The target is a bacterial glyoxalase family protein: MKIDHIALYVKDLEVSKAFYETSFGAKSNELYHNPKTDLHTYFLSFDSGARLEIMWRPNLSERLDKIMNEGLIHLAFSVGSKEAVDALTQKIVNEGYVCFSPPRTTGDGYYESVILDPDGNMVEITI

The starting binder is a nanobody, numbered sequentially rather than by an antibody scheme: QVQLQESGGGLVQAGGSLRLSCAASGNSDAINNVGWYRQAPGKEREFVAAIIGKSLTVYADSVKGRFTISRDNAKNTVYLQMNSLKPEDTAVYYCASYGGKYWGQGTQVTVSS

Predicted structure:
Amino acid sequence: MKIDHIALYVKDLEVSKAFYETSFGAKSNELYHNPKTDLHTYFLSFDSGARLEIMWRPNLSERLDKIMNEGLIHLAFSVGSKEAVDALTQKIVNEGYVCFSPPRTTGDGYYESVILDPDGNMVEITI
Amino acid sequence: QVQLQESGGGLVQAGGSLRLSCAASGNSDAINNVGWYRQAPGKEREFVAAIIGKSLTVYADSVKGRFTISRDNAKNTVYLQMNSLKPEDTAVYYCASYGGKYWGQGTQVTVSS
Repeated sequence: MKIDHIALYVKDLEVSKAFYETSFGAKSNELYHNPKTDLHTYFLSFDSGARLEIMWRPNLSERLDKIMNEGLIHLAFSVGSKEAVDALTQKIVNEGYVCFSPPRTTGDGYYESVILDPDGNMVEITI
Repeated sequence: QVQLQESGGGLVQAGGSLRLSCAASGNSDAINNVGWYRQAPGKEREFVAAIIGKSLTVYADSVKGRFTISRDNAKNTVYLQMNSLKPEDTAVYYCASYGGKYWGQGTQVTVSS
């Protein structure tokens, strides 16, 4: 048994698709459109592991960004090295995204940063 | 077309305060999601603070408790109140729409010891 994918509703499919493609090396399938519900989706694949499904449909409510609430807190990406963590974090900051936590060694021994994606979701960048 | 313009920078002694403004021109939803960034000479650009949507504010650890970001929708302006300034806060400060679509030209902040 494994996690096959995780899904997000997003504000703008093409902005989110481009973000994950350019920063995390995502590969997208073709756009799926359900004409009955007007649901639009992409599946984003990475080198290995679970896929990320990004979804849009009409009349989505804007999420209040309550970072310290119960529920899903972040996605984490392994990027291979300390240098890759530092470089990717800086690239995303230079693109005008939030760095919630700069690269550092955590109390449990991981080297990681946390940034926010286009919809304000926490994305952890780790070795 | 949206343009962002920073103002309010200057020279201040350590422990002092400054208030930066980021004014958007045109019909602008750009102030709905604005970040402040800073860059000192020879250093990488650093995230400072952001206001996103109605109520989310995020601060870098280095400024938390000293800086406050706020928005005045009637004036189409985002503010960064900087208190208890330190020499290490010396930098050019930039405001940007989230995702980097629009950037201001920057305002210099210099904190003397």

The site centres on the end of a target helix (Q90, V93, N94, E95) and the loop that follows (G96 to F100). The nanobody meets it with CDR3 and framework residues Y37, E44, R45, F47 and W103, while CDR2 covers one edge and reaches target I67. All structures and binding outcomes here are computed predictions, and none has been measured. Each mutant is built on and compared with the reference, the best design so far.

## Mutant 1

Binder K54 in CDR2 has no stable contact, while Y98 in CDR3 lies against target Y97, V98, D117 and P118 and hydrogen-bonds to the L116 and D117 backbone. What does K54->R/Y98->N do?

Prediction: The mutant is predicted to bind far worse. No reliable complex emerges. Losing the nonpolar ring at 98 is a likely cause, though the mutations are not separated here.

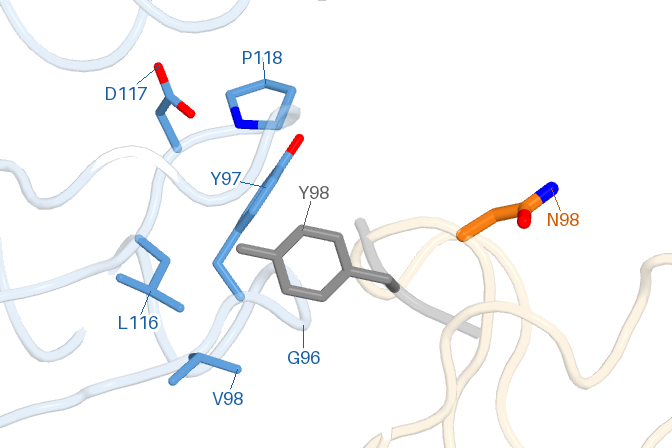
Y98->N laid onto the reference pose, with the old side chain gray, the new one orange, and target residues including Y97, V98 and D117 blue. Throughout, dashed lines are the polar contacts of just the one model drawn; the text goes by what most predictions agree on, which may be fewer bonds.

## Mutant 2

Binder V58 in CDR2 touches target V98 and F100, and G99 in CDR3 shares a backbone hydrogen bond with target G96. How does V58->Y/G99->A fare?

Prediction: It comes out far behind in the prediction. The binder cannot be placed with confidence; either larger residue may crowd the target loop.

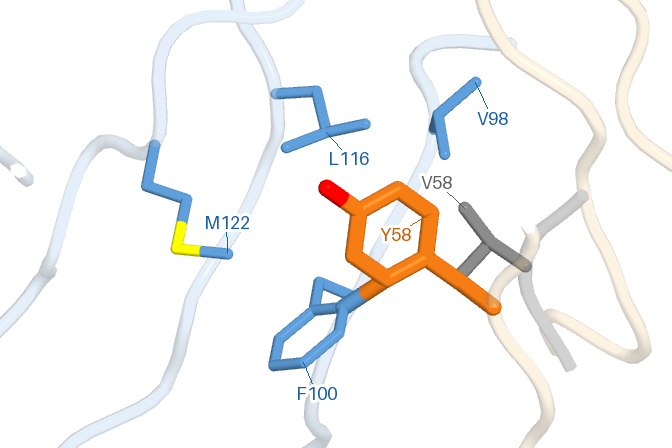
V58->Y beside target V98, F100, L116 and M122.

## Mutant 3

Binder A30 in CDR1 has no lasting contact with the target. Does A30->N matter?

Prediction: Yes, it is predicted to bind worse. N30 finds no partner either, so the contacts do not explain the loss.

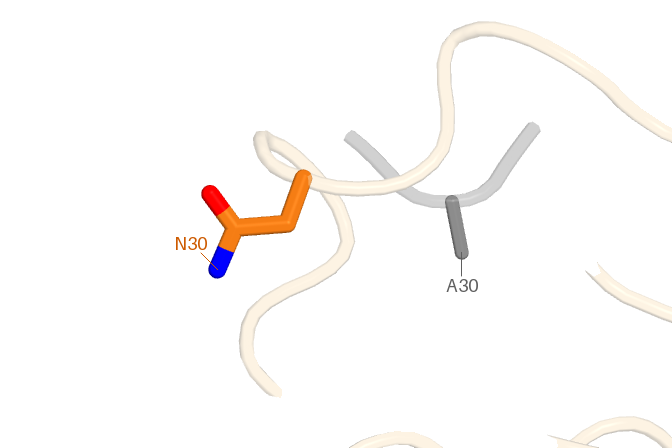
A30->N, with the old binder laid onto the new pose and no target residue near enough to draw.

## Mutant 4

Binder A30 lacks a partner, whereas Y98 rests on target Y97, V98, D117 and P118. What follows from A30->S/Y98->N?

Prediction: Predicted binding is far worse, with no dependable pose. Y98->N is shared with mutant 1, which casts suspicion on it without isolating it.

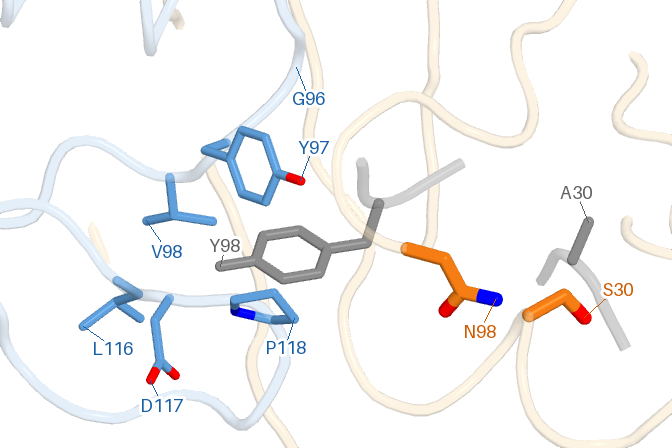
A30->S/Y98->N, with target residues including Y97, V98, D117 and P118.

## Mutant 5

Binder V58 sits on target V98 and F100, and binder G99 pairs with the backbone of target G96. What about V58->M/G99->I?

Prediction: This pair falls far behind in the prediction. Its placement is uncertain. A branched side chain at 99 may obstruct backbone pairing, but methionine could also contribute.

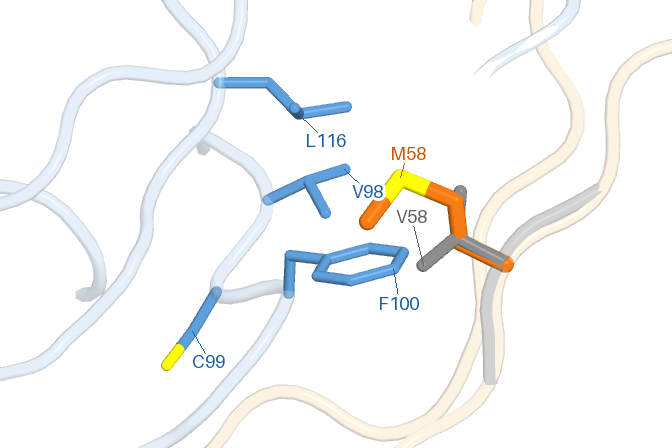
V58->M laid onto the reference pose, near target V98, C99, F100 and L116.

## Mutant 6

Binder G53 in CDR2 only grazes target E62. What is the effect of G53->N?

Prediction: Predicted binding is about the same, and the reference stays. N53 hydrogen-bonds to target K11, but that bond may do little more than replace bonds to water.

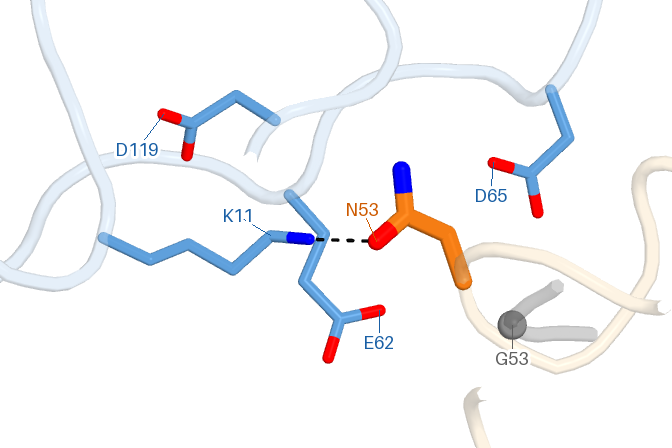
G53->N with target K11, E62, D65 and D119.

## Mutant 7

Binder V58 contacts target V98 and F100, while binder Y98 spans target Y97, V98, D117 and P118 and bonds to the L116 and D117 backbone. How does V58->I/Y98->I compare?

Prediction: It is predicted to bind better and becomes the reference. I58 keeps the valine's partners, and I98 rests on target V98 without the tyrosine's hydrogen bonds. Those bonds appear dispensable, and branched hydrocarbon probably suits this nonpolar patch, though neither mutation can be credited alone.

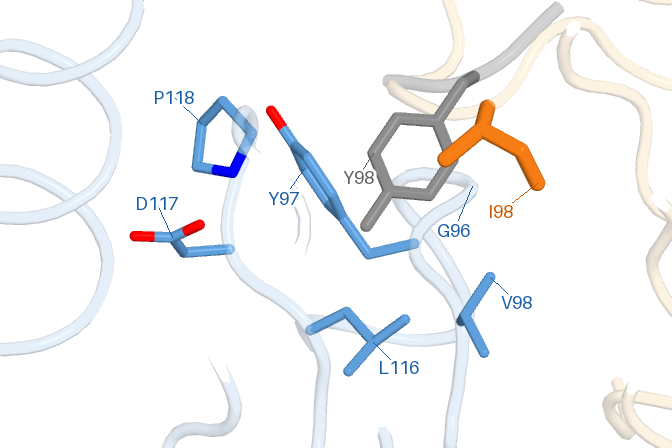
Y98->I among target G96, Y97, V98, L116, D117 and P118.

## Mutant 8

Binder K54 makes no persistent contact. What does K54->R do by itself?

Prediction: It comes out about level in the prediction and is not kept. R54 also lacks a steady partner, consistent with swapping one unengaged positive charge for another. This points to Y98->N as the trouble in mutant 1.

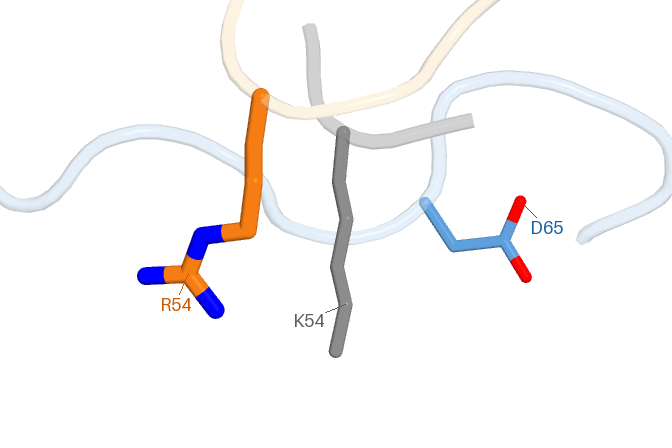
K54->R with target D65.

## Mutant 9

In the current reference, binder G100 in CDR3 lightly brushes target E95 and G96. What happens with G100->V?

Prediction: The mutant is predicted to bind far worse. V100 still only skims those residues, although binder Y37 gains contact with target Y97 and binder W103 bonds to the target N94 backbone. The contacts do not account for the loss; CDR3 may need a backbone shape that favors glycine.

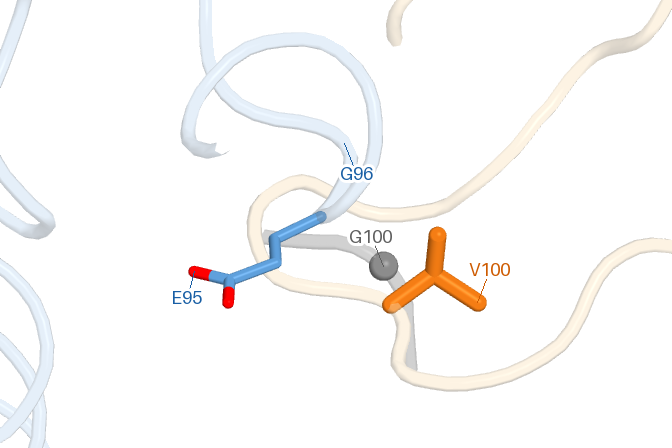
G100->V beside target E95 and G96.

## Mutant 10

Binder N32 in CDR1 has no regular partner on the target. How does N32->R fare?

Prediction: It comes out ahead in the prediction and is carried forward. R32 forms a salt bridge with target E62, suggesting that a long, positive side chain can reach an acidic loop that asparagine cannot.

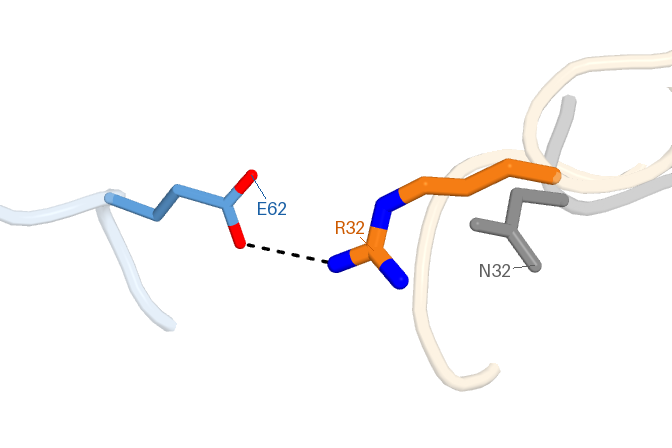
N32->R with target E62.

## Mutant 11

Binder I98 leans on target V98. What does I98->Q change?

Prediction: Modelled binding is far worse. Q98 holds no stable contact, and a new one between binder A50 and target V98 does not compensate. A polar amide is probably a poor cover for the target's valine.

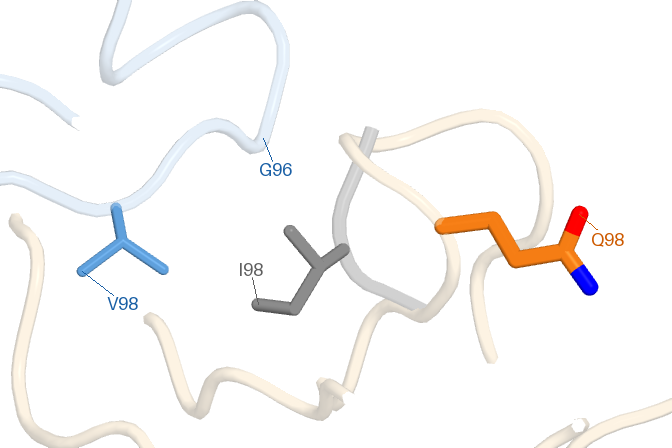
I98->Q near target G96 and V98.

## Mutant 12

Binder G99 hydrogen-bonds to target G96, backbone to backbone. What is the result of G99->V?

Prediction: It lands far behind in the prediction, without a credible bound pose. The close approach of the backbones probably leaves no room for a side chain, which also fits mutants 2 and 5.

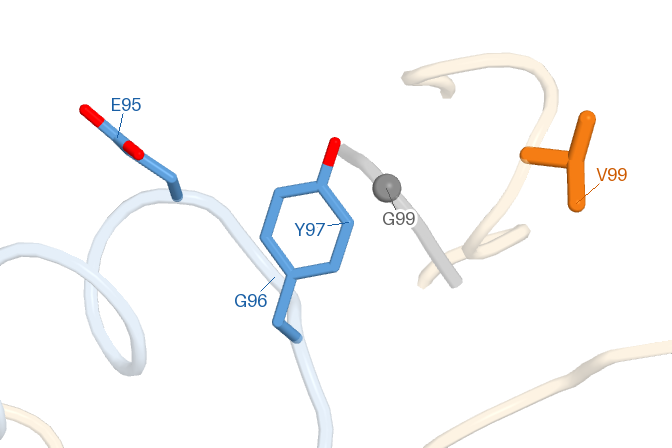
G99->V laid onto the reference pose, beside target E95, G96 and Y97.

## Mutant 13

Binder G100 now shares a backbone hydrogen bond with target E95, while its CDR3 neighbour K101 is unengaged. How does G100->V/K101->R do?

Prediction: It is predicted to bind far worse. V100 loses that bond and merely grazes target E95 and G96, and R101 scarcely reaches E95. Binder W103 gains packing and a hydrogen bond with target N94, while binder R45 loses its bond there. Given mutant 9, valine is the likely cause.

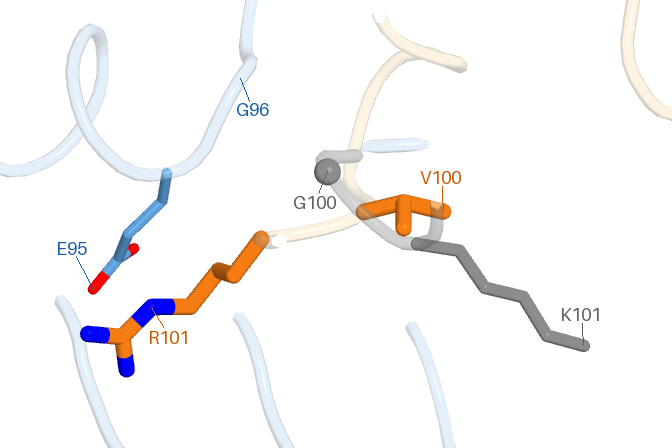
G100->V/K101->R with target E95 and G96.

## Mutant 14

Binder I98 touches target V98, and binder G100 bonds to the target E95 backbone. What comes of I98->L/G100->R?

Prediction: The pair trails far behind in the prediction, and no convincing complex forms. Leucine remains nonpolar, so losing glycine is the likelier problem, though leucine is not tested alone.

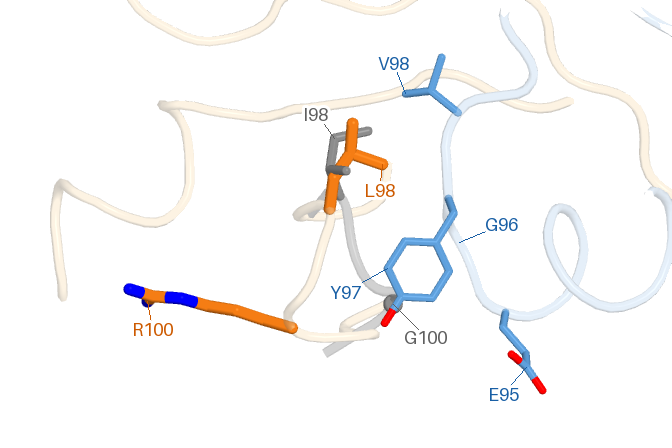
I98->L/G100->R with target E95, G96, Y97 and V98.

## Mutant 15

Binder I98 and G100 meet target V98 and E95, respectively. Where does I98->A/G100->H leave the design?

Prediction: Binding is expected to be far worse. With no trustworthy pose, the cause is uncertain: alanine may offer too little nonpolar surface, histidine may distort CDR3, or both.

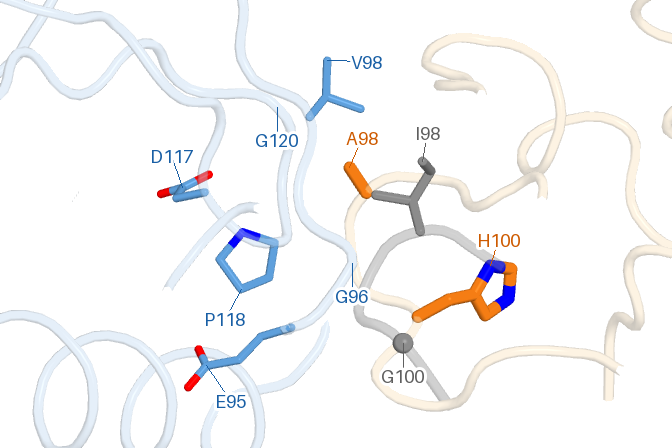
I98->A/G100->H with target residues including E95, G96, V98 and D117.

## Mutant 16

The side chain of binder I98 covers target V98. What does I98->G do?

Prediction: It comes out far behind in the prediction. The binder has no well-defined placement, plausibly because glycine removes the nonpolar contact and loosens CDR3.

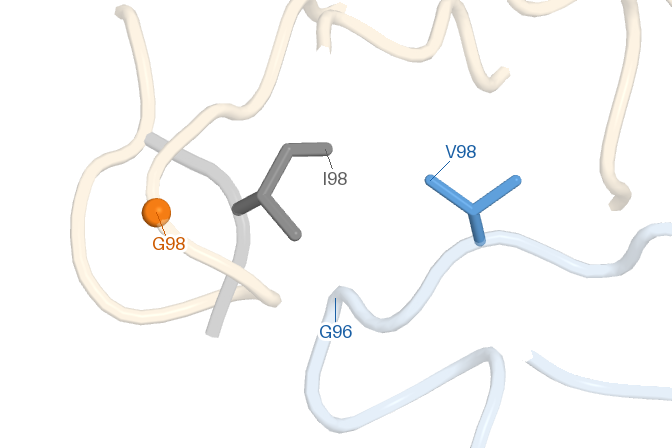
I98->G near target G96 and V98.

## Mutant 17

In CDR2, binder K54 has no steady partner and L56 rests against target I67. What happens with K54->R/L56->Q?

Prediction: This mutant is predicted to bind better and becomes the reference. R54 lies against target L64, shares a backbone hydrogen bond with it and forms a salt bridge with target D65. Q56 touches target D65 and I67 and bonds to the K66 and I67 backbone, while binder I52 gains contact with target K66. Since K54->R alone changes little in an earlier reference, glutamine may anchor CDR2 where arginine can engage, but L56->Q is not tested separately.

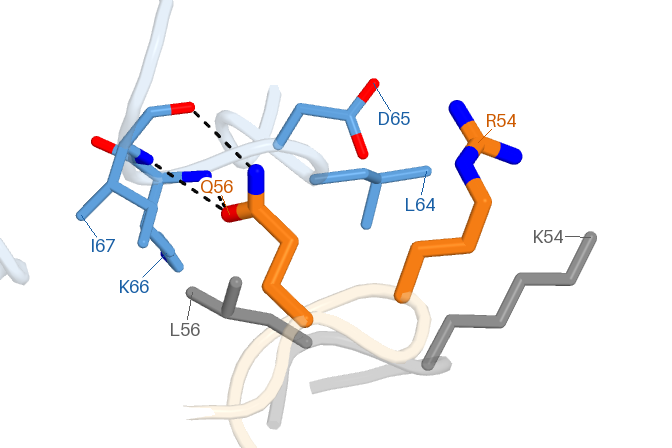
K54->R/L56->Q with target L64, D65, K66 and I67.

## What the target wants

The best design overall carries N32->R/K54->R/L56->Q/V58->I/Y98->I: QVQLQESGGGLVQAGGSLRLSCAASGNSDAIRNVGWYRQAPGKEREFVAAIIGRSQTIYADSVKGRFTISRDNAKNTVYLQMNSLKPEDTAVYYCASIGGKYWGQGTQVTVSS

It is predicted to bind far better than the start, with a confidently modelled interface.

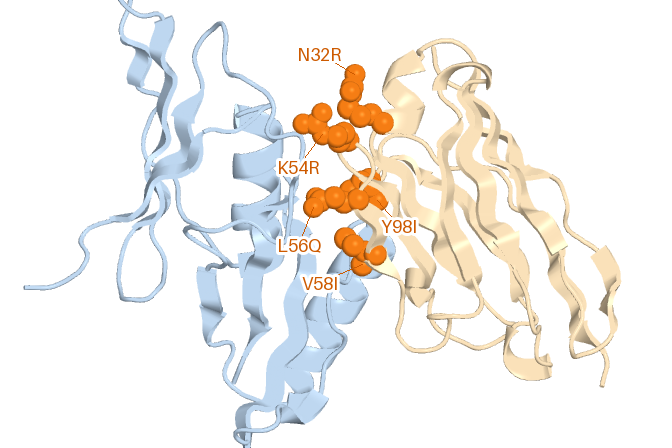
The whole final complex, with the target pale blue, the binder pale orange and side chains that differ from the start as orange spheres.

The predictions favor nonpolar side chains over target Y97, V98 and F100, here isoleucines at binder 58 and 98. Beside them, they favor glycines at binder 99 and 100, whose backbones pair with target G96 and E95. Binder Y37, E44, R45, F47 and W103 hold the helix end and the following loop, though no alternatives are tried there.

Along the target loop from E62 to I67, the predictions favor long polar side chains: arginine at binder 32 for target E62, and arginine at 54 together with glutamine at 56 for target D65 and the nearby backbone.

They disfavor small or amide side chains at binder 98, every replacement tried for G99 or G100, and, for unclear reasons, asparagine at 30. An added hydrogen bond, as at binder 53, does not by itself ensure better predicted binding.